Engineer: The target is the protein component of bacterial ribonuclease P, and the site poses a mixed chemical problem: positively charged arginine and lysine side chains lie among aromatic and aliphatic ones. A binder has to cover greasy surface while accommodating charges that prefer water.

The target sequence is: MIDSCNQRTDFDLLKRSRRFSGRHYWMMFSPDATLARPRVAYAIGRNYGNAVQRNRIRRQSRSILRSHASSVPKGRYLIGVVRSTDGRTFSDLEVDLKTLISKVDNPK

The starting design, a 78-residue helical minibinder, is: PFLANQAEKEYDRTDKALKNGKKKPNYPKWLTDFEVLETRHEITEDLFKAGKISDAELDKRSAGLIKEFKALKKEILQ

Structure prediction before any mutation:
Amino acid sequence: MIDSCNQRTDFDLLKRSRRFSGRHYWMMFSPDATLARPRVAYAIGRNYGNAVQRNRIRRQSRSILRSHASSVPKGRYLIGVVRSTDGRTFSDLEVDLKTLISKVDNPK
Amino acid sequence: PFLANQAEKEYDRTDKALKNGKKKPNYPKWLTDFEVLETRHEITEDLFKAGKISDAELDKRSAGLIKEFKALKKEILQ
């Protein structure tokens, strides 16, 4: 459904791609219609929080993308979290991430 | 594990340089480059901890990260 970015070439392409910013997430996207599935990496660094907090936001973000996988354009994504005040709900994250994904070109 | 420890140190040194450069015009570019490298570093650590890459592969990836962190830090400090 959703693959992981874990190769050097995935990150080389993402480094050259455009960055999109939302209320809770930021995202980089490198389109590639030849991929069988979208490839995703999560940029949730140590400045975001402790290991428990980072694992939680990764699971939430992964769940959102997996539940909407059919509407995610093919390519490579780097998804990070904008530092904001606590109190974000899962629904806030879901709306924001879906909005960001809708902003990319949708090559078929 | 020797190069993995050095990669961790270079990550910390580059993070500090980045934070001290927040007011410079190129900060947005440096932040993006750093976040990409940070992600590669964390994925490398996670794969190793999960037993999915060997010690030799960890050292290979760590050497690349050391080189790239040092290059970014040099750019920020110039």

How do they meet?

Analyst: Nothing here is measured in a lab; the structures and the effect of every edit are computed predictions. Binder helix 2 lies across target F11, W26, M28 and L78. Helix 1 reaches target R46 and N47, and helix 3 reaches target R8. Each mutant is compared with the parent, meaning the best design so far.

Engineer: What does D15L do in helix 1?

Analyst: It is predicted to be tolerated, with little change, so the parent stays. Binder D15 only grazes target N47, and leucine finds no lasting partner. The hydrogen bond from binder K19 to target N47 also goes, at no apparent cost.

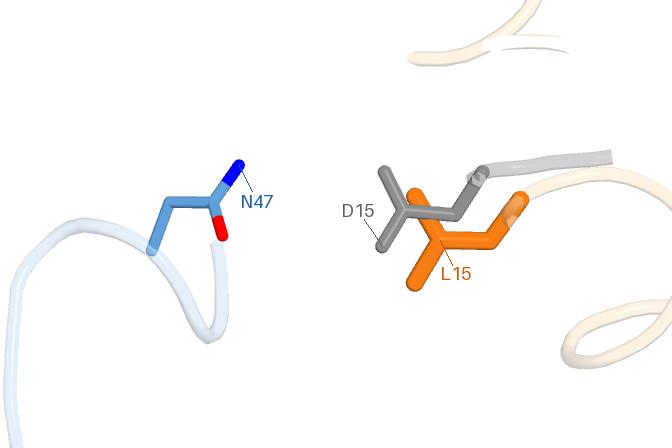
D15L beside target N47, with the old side chain gray, the new one orange and the target blue. In every panel, a dashed line is a polar contact in that particular model; the text counts only contacts that most of the models share.

Engineer: And E42F, in helix 2?

Analyst: The prediction is that it is damaging. Binder E42 forms a salt bridge with target R58, which phenylalanine cannot do. Losing that charge pair is a plausible cause, but the mutant cannot be placed reliably on the target.

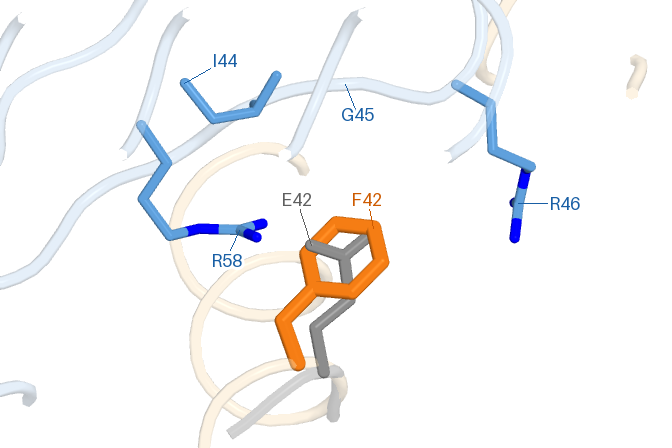
E42F with target I44, G45, R46 and R58.

Engineer: What about T39M/E42Y, both in helix 2?

Analyst: That pair is predicted to be damaging. In the parent, T39 rests against target F11 and L78 while E42 pairs with target R58. The mutant's placement is uncertain, so crowding by methionine and loss of the salt bridge both remain possible explanations.

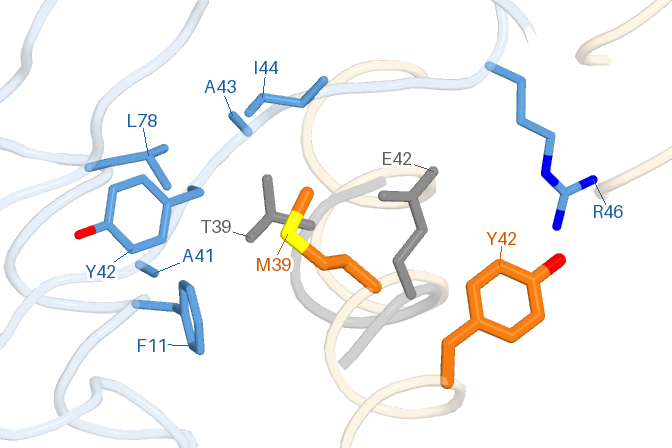
T39M/E42Y laid onto the parent's pose, with target residues including F11, I44 and L78.

Engineer: How does R61S fare in helix 3?

Analyst: It is predicted to be damaging. Binder R61 only brushes target N6, and the mutant has no dependable modelled position. So faint a contact does not explain the loss.

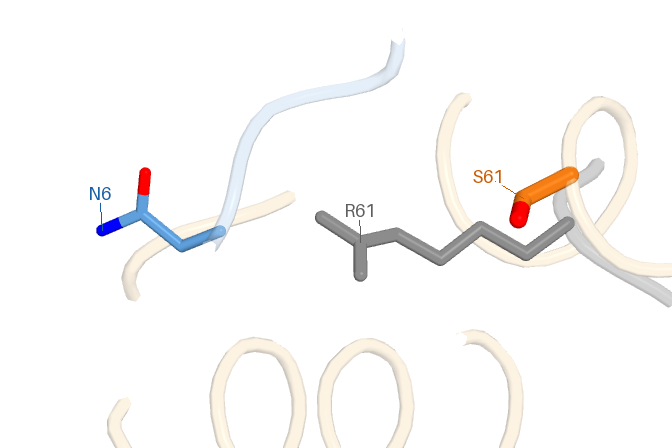
R61S beside target N6.

Engineer: What happens with E35Q in helix 2?

Analyst: This edit is predicted to be strongly advantageous, and the mutant becomes the parent. Binder E35 forms a salt bridge with target R19 and lies against target W26. Glutamine keeps the ring contact and hydrogen-bonds to the arginine instead. A neutral amide may be cheaper to withdraw from water beside an aromatic ring than a carboxylate is.

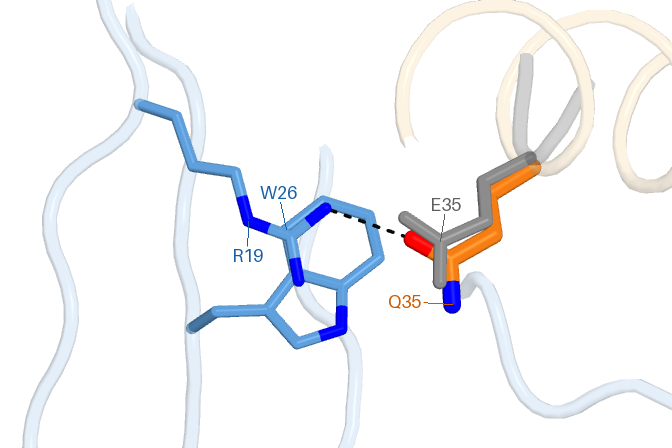
E35Q with target R19 and W26.

Engineer: And T32W, a turn earlier?

Analyst: It is predicted to be tolerated but no better, and is not kept. Binder T32 hydrogen-bonds to target R19 and touches M28, whereas tryptophan spreads over target R19, W26 and M28. The binder shifts and its Q35 loses the hydrogen bond to target R19, so gains and losses may cancel.

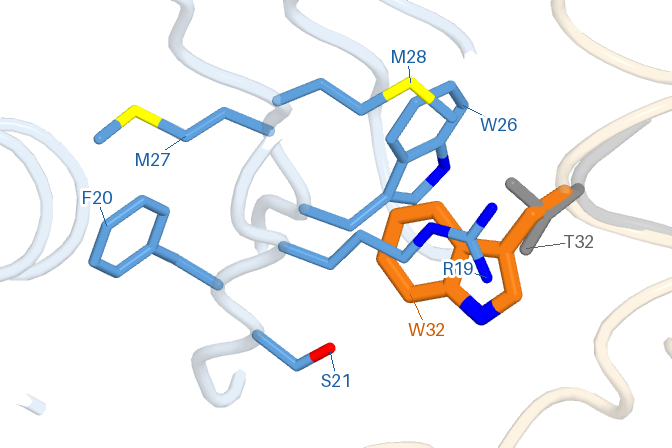
T32W with target residues including R19, W26 and M28.

Engineer: What does Y11D do in helix 1?

Analyst: It is predicted to be severely damaging. Binder Y11 lies against target R46, and with aspartate there is no trustworthy arrangement of the complex. An acid might seem a natural partner for arginine, but the broad face of the ring probably matters more here.

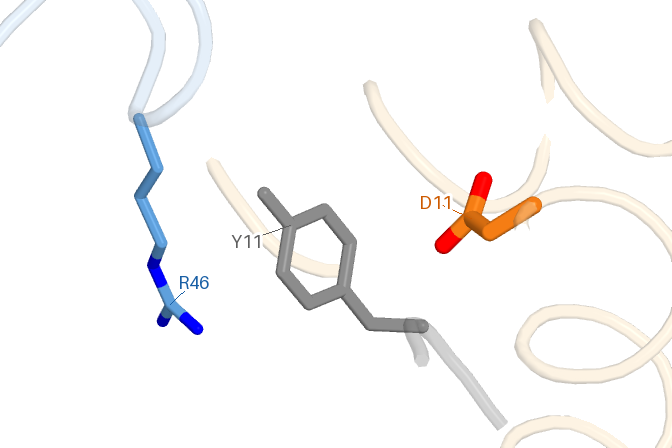
Y11D laid onto the parent's pose beside target R46.

Engineer: How about E38L in helix 2?

Analyst: The prediction is strongly damaging. Binder E38 accepts a hydrogen bond from the backbone of target R46. Leucine cannot, and it makes no stable contact instead. The binder moves, and its Y11 leaves target R46, suggesting that the glutamate helps position it against this part of the target.

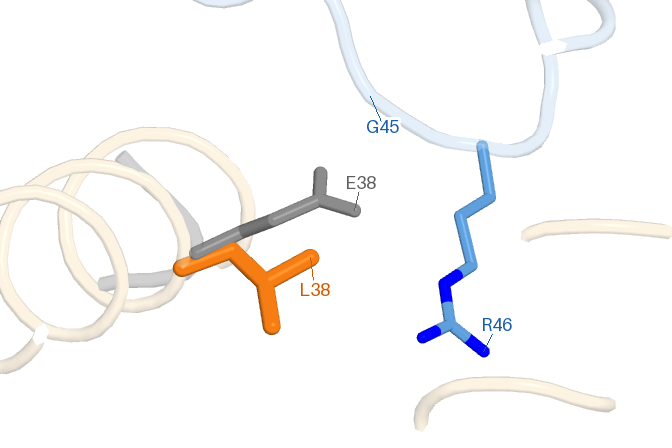
E38L with target G45 and R46.

Engineer: What comes of V36A/E68Y, in helices 2 and 3?

Analyst: Together they are predicted to be damaging. Binder V36 touches target F11 and M28, while the smaller alanine reaches only M28. Tyrosine at binder position 68 leans on target K15, giving up a salt bridge to target R8 but also removing a like charge near target D12. Either edit could be responsible.

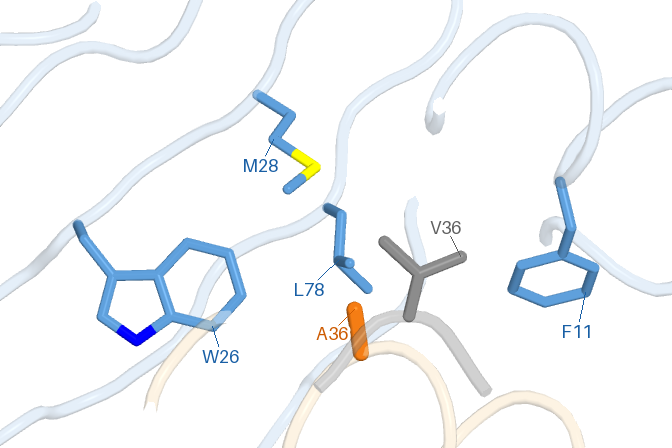
V36A with target F11, W26, M28 and L78.

Engineer: And R40K/E42M in helix 2?

Analyst: This mutant is predicted to be damaging. Lysine keeps binder R40's contact with target F11 and no longer sits close to target R8. Methionine trades the salt bridge with target R58 for contact with I44 and G45, and binder E68 loses target R8. The result fits a preference for glutamate at position 42 without isolating it.

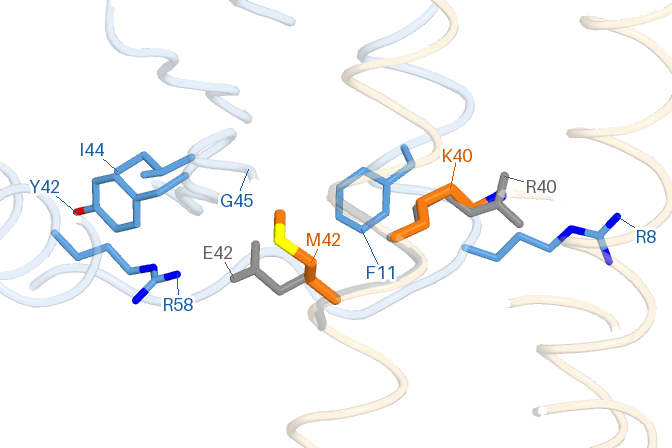
R40K/E42M with target residues including R8, F11, I44 and R58.

Engineer: What about E8Q/E68L, in helices 1 and 3?

Analyst: The combination is predicted to be damaging. Binder E8 and E68 pair with target R46 and R8, respectively. Glutamine instead hydrogen-bonds to target N47, leucine has no steady partner, and the binder shifts, taking its V36 off target F11. Removing acids from a basic site may be the cost, though their shares cannot be separated.

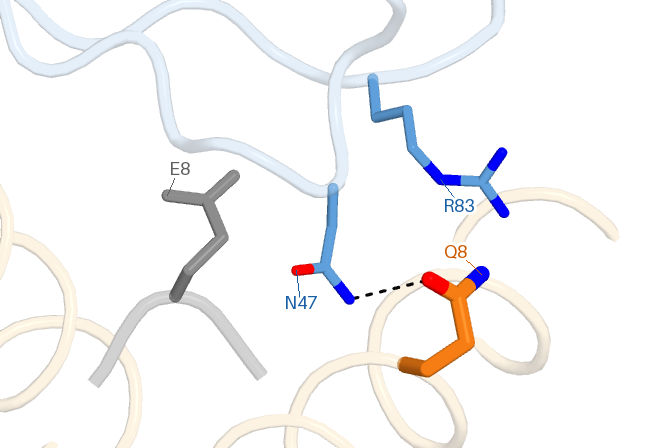
E8Q with target N47 and R83, the old binder laid onto the new pose.

Engineer: How does R40Y fare in helix 2?

Analyst: It is predicted to be advantageous and joins E35Q in the parent. Binder R40 touches target F11 but holds a positive charge near target R8. Tyrosine lies against both, plausibly replacing repulsion with a favorable contact between ring and arginine. The pose also shifts, with binder E8 and D12 now pairing with target R83, so the gain may not be purely local.

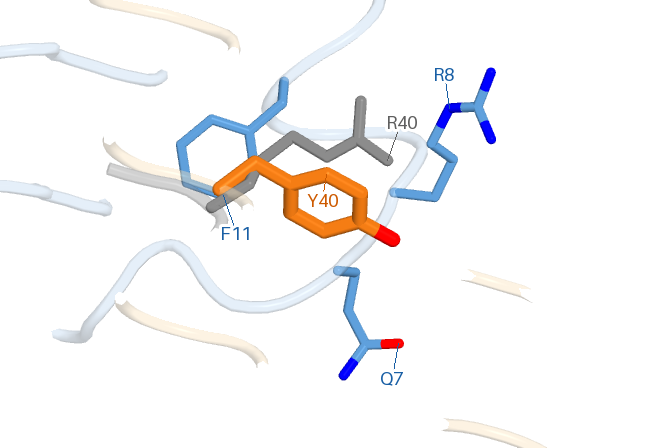
R40Y with target Q7, R8 and F11.

Engineer: What does E45K/E68D do, in helices 2 and 3?

Analyst: It is predicted to be very damaging. Binder position 45 has no stable contact before or after, while shortening the acid at 68 moves its salt bridge from target K15 to target R8. These contacts explain little, although turning an acid into a base near a positive surface could hurt at a distance.

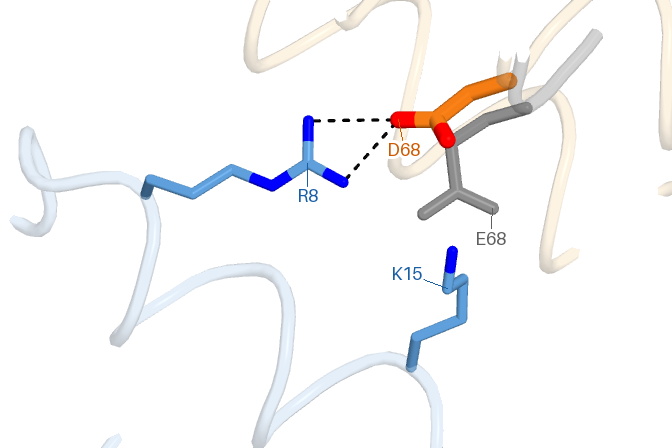
E68D with target R8 and K15.

Engineer: And A4L/I43V, in helices 1 and 2?

Analyst: This pair is predicted to be highly advantageous, and both edits are carried forward. Binder position 4 has no steady target contact either way. Valine at 43 keeps isoleucine's contact with target F11 but drops N6. The binder resettles, bringing its E8, Y11 and D12 onto target R46. That regrouping may explain the gain, but neither edit can take the credit alone.

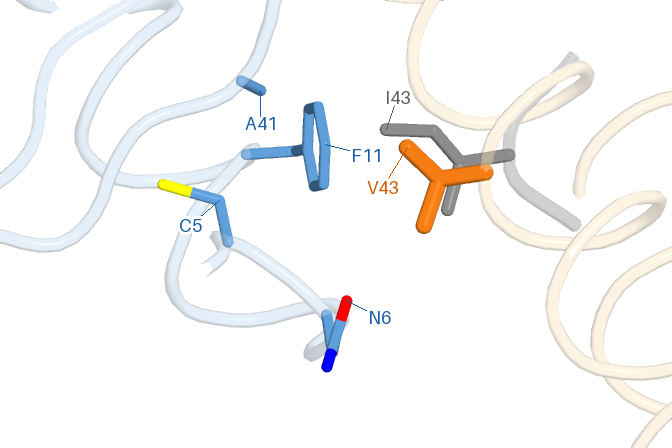
I43V with target C5, N6, F11 and A41.

Engineer: What about E38N/R61H, in helices 2 and 3?

Analyst: The predicted effect is severely damaging. In this parent, E38 lightly touches target G45 and R46, and R61 hydrogen-bonds to the backbone of target N6. Neither shorter replacement holds a contact, and binder E8, Y11 and D12 leave target R46 as the pose changes. Lost reach at either position could be the cause.

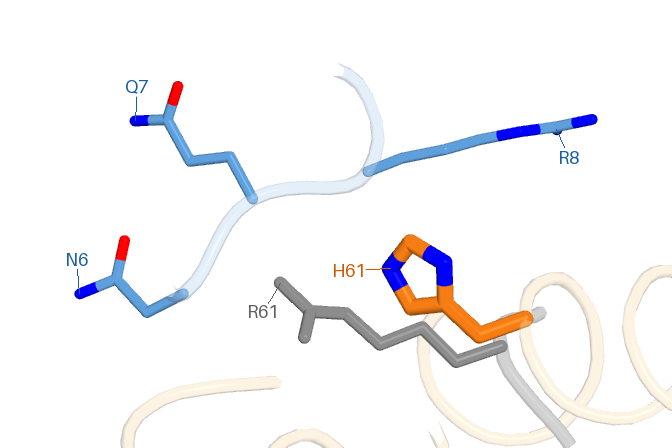
R61H with target N6, Q7 and R8.

Engineer: How does E8Y/Y11Q fare in helix 1?

Analyst: Moving the tyrosine this way is predicted to be strongly damaging. Binder Y8 lies against target R46 and N47 but cannot replace the salt bridge, and Q11 gives up target R46 to merely graze N47. Binder D15 and K19 also lose their hydrogen bonds to target N47. A ring one turn away does not appear to compensate.

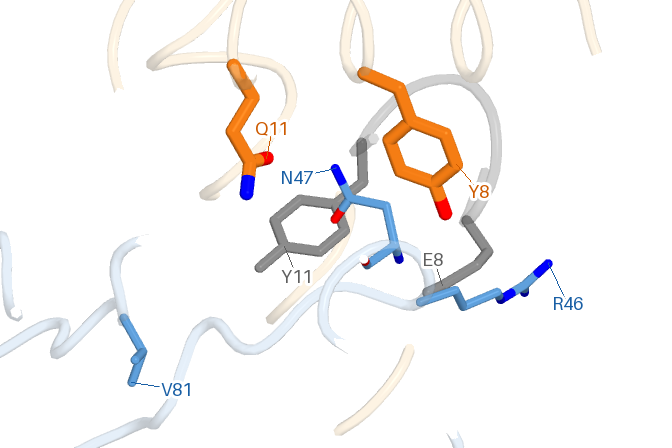
E8Y/Y11Q with target R46, N47 and V81, the old binder laid onto the new pose.

Engineer: What happens with E38D?

Analyst: It is predicted to be very damaging, even though the charge is unchanged. Aspartate loses glutamate's light touch on target G45 and R46, and binder E8, Y11 and D12 again lose target R46. Together with the leucine result, this suggests that both length and a polar tip matter, more than the faint contact implies.

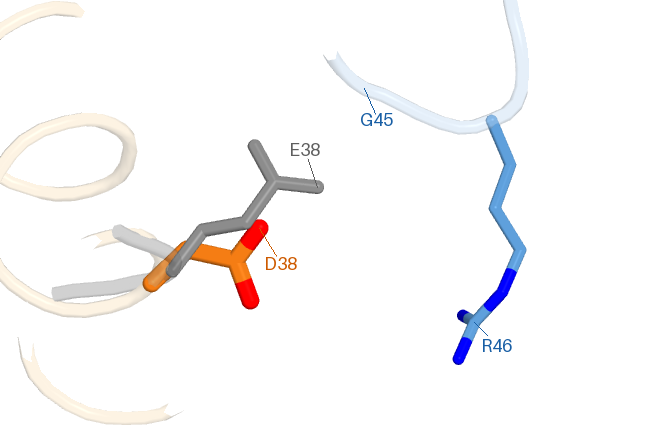
E38D with target G45 and R46.

Engineer: And Y11E?

Analyst: That edit is predicted to be severely damaging. The ring's contact with target R46 gives way to a glancing one with target N47, and binder E8 and D12 lose their salt bridges to that arginine. Both acids fare badly at position 11, so tyrosine may hold the arginine where neighboring acids can reach it.

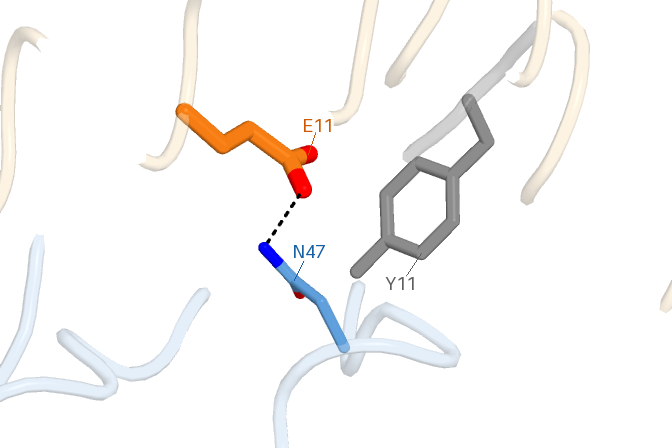
Y11E beside target N47.

Engineer: What does E68D do alone?

Analyst: It is predicted to be tolerated, with essentially no change, and the parent stays. Binder E68 pairs with target R8 and K15, and aspartate keeps the link to R8. This points toward E45K as the trouble in E45K/E68D, although the parents differ.

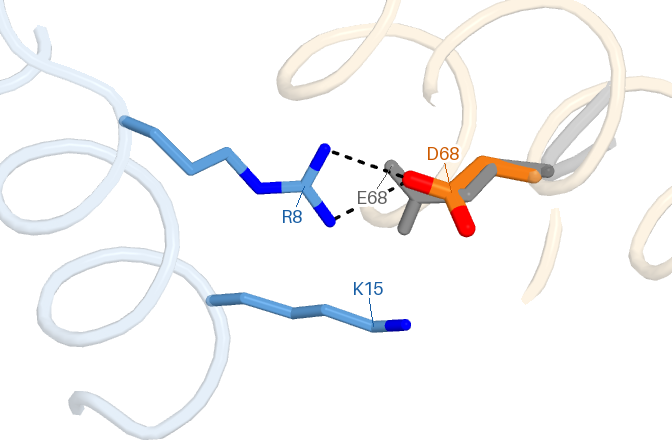
E68D alongside target R8 and K15.

Engineer: Which design is best overall?

Analyst: The one carrying A4L/E35Q/R40Y/I43V, which is predicted to be far better than the start and has a confidently modelled interface.

Its sequence is: PFLLNQAEKEYDRTDKALKNGKKKPNYPKWLTDFQVLETYHEVTEDLFKAGKISDAELDKRSAGLIKEFKALKKEILQ

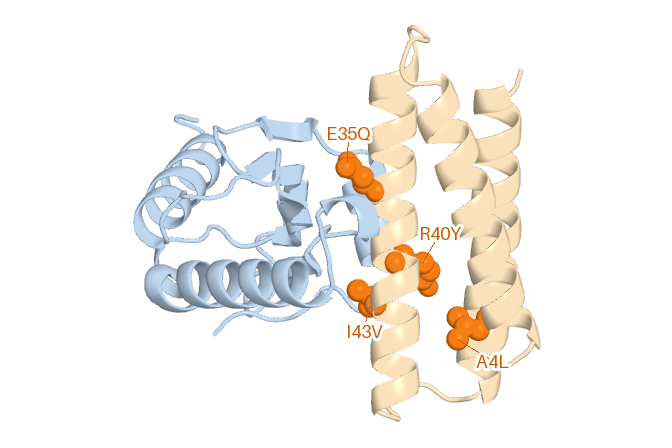
The whole final complex, with the target pale blue, the binder pale orange and side chains that differ from the start as orange spheres.

Engineer: So what does this target want from a binder?

Analyst: The predictions favor a helix 2 that covers target F11 with compact side chains at binder V36, T39 and V43, though valine at 43 is supported only together with leucine at 4. Beside them, they favor neutral residues that suit both a ring and an arginine: binder Q35 against target W26 and R19, and binder Y40 against target F11 and R8.

Around target R46, they favor the ring of binder Y11, flanked by the acids E8 and D12, with a full-length glutamate at binder position 38. On helix 3, they favor arginine at 61, reaching the backbone of target N6, and an acid of either length at 68 facing target R8. Binder E42 also looks worth keeping, since every mutant replacing it fares worse, although its salt bridge is absent from the final interface.

They argue against acids at binder position 11, a shorter or greasy side chain at 38, arginine at 40 and, less certainly, lysine at 45. Extra hydrophobic bulk at 15 or 32 brings no predicted gain. Positive as this site is, an acid is favored only at certain positions, and at others an amide or an aromatic ring is the better predicted partner for arginine.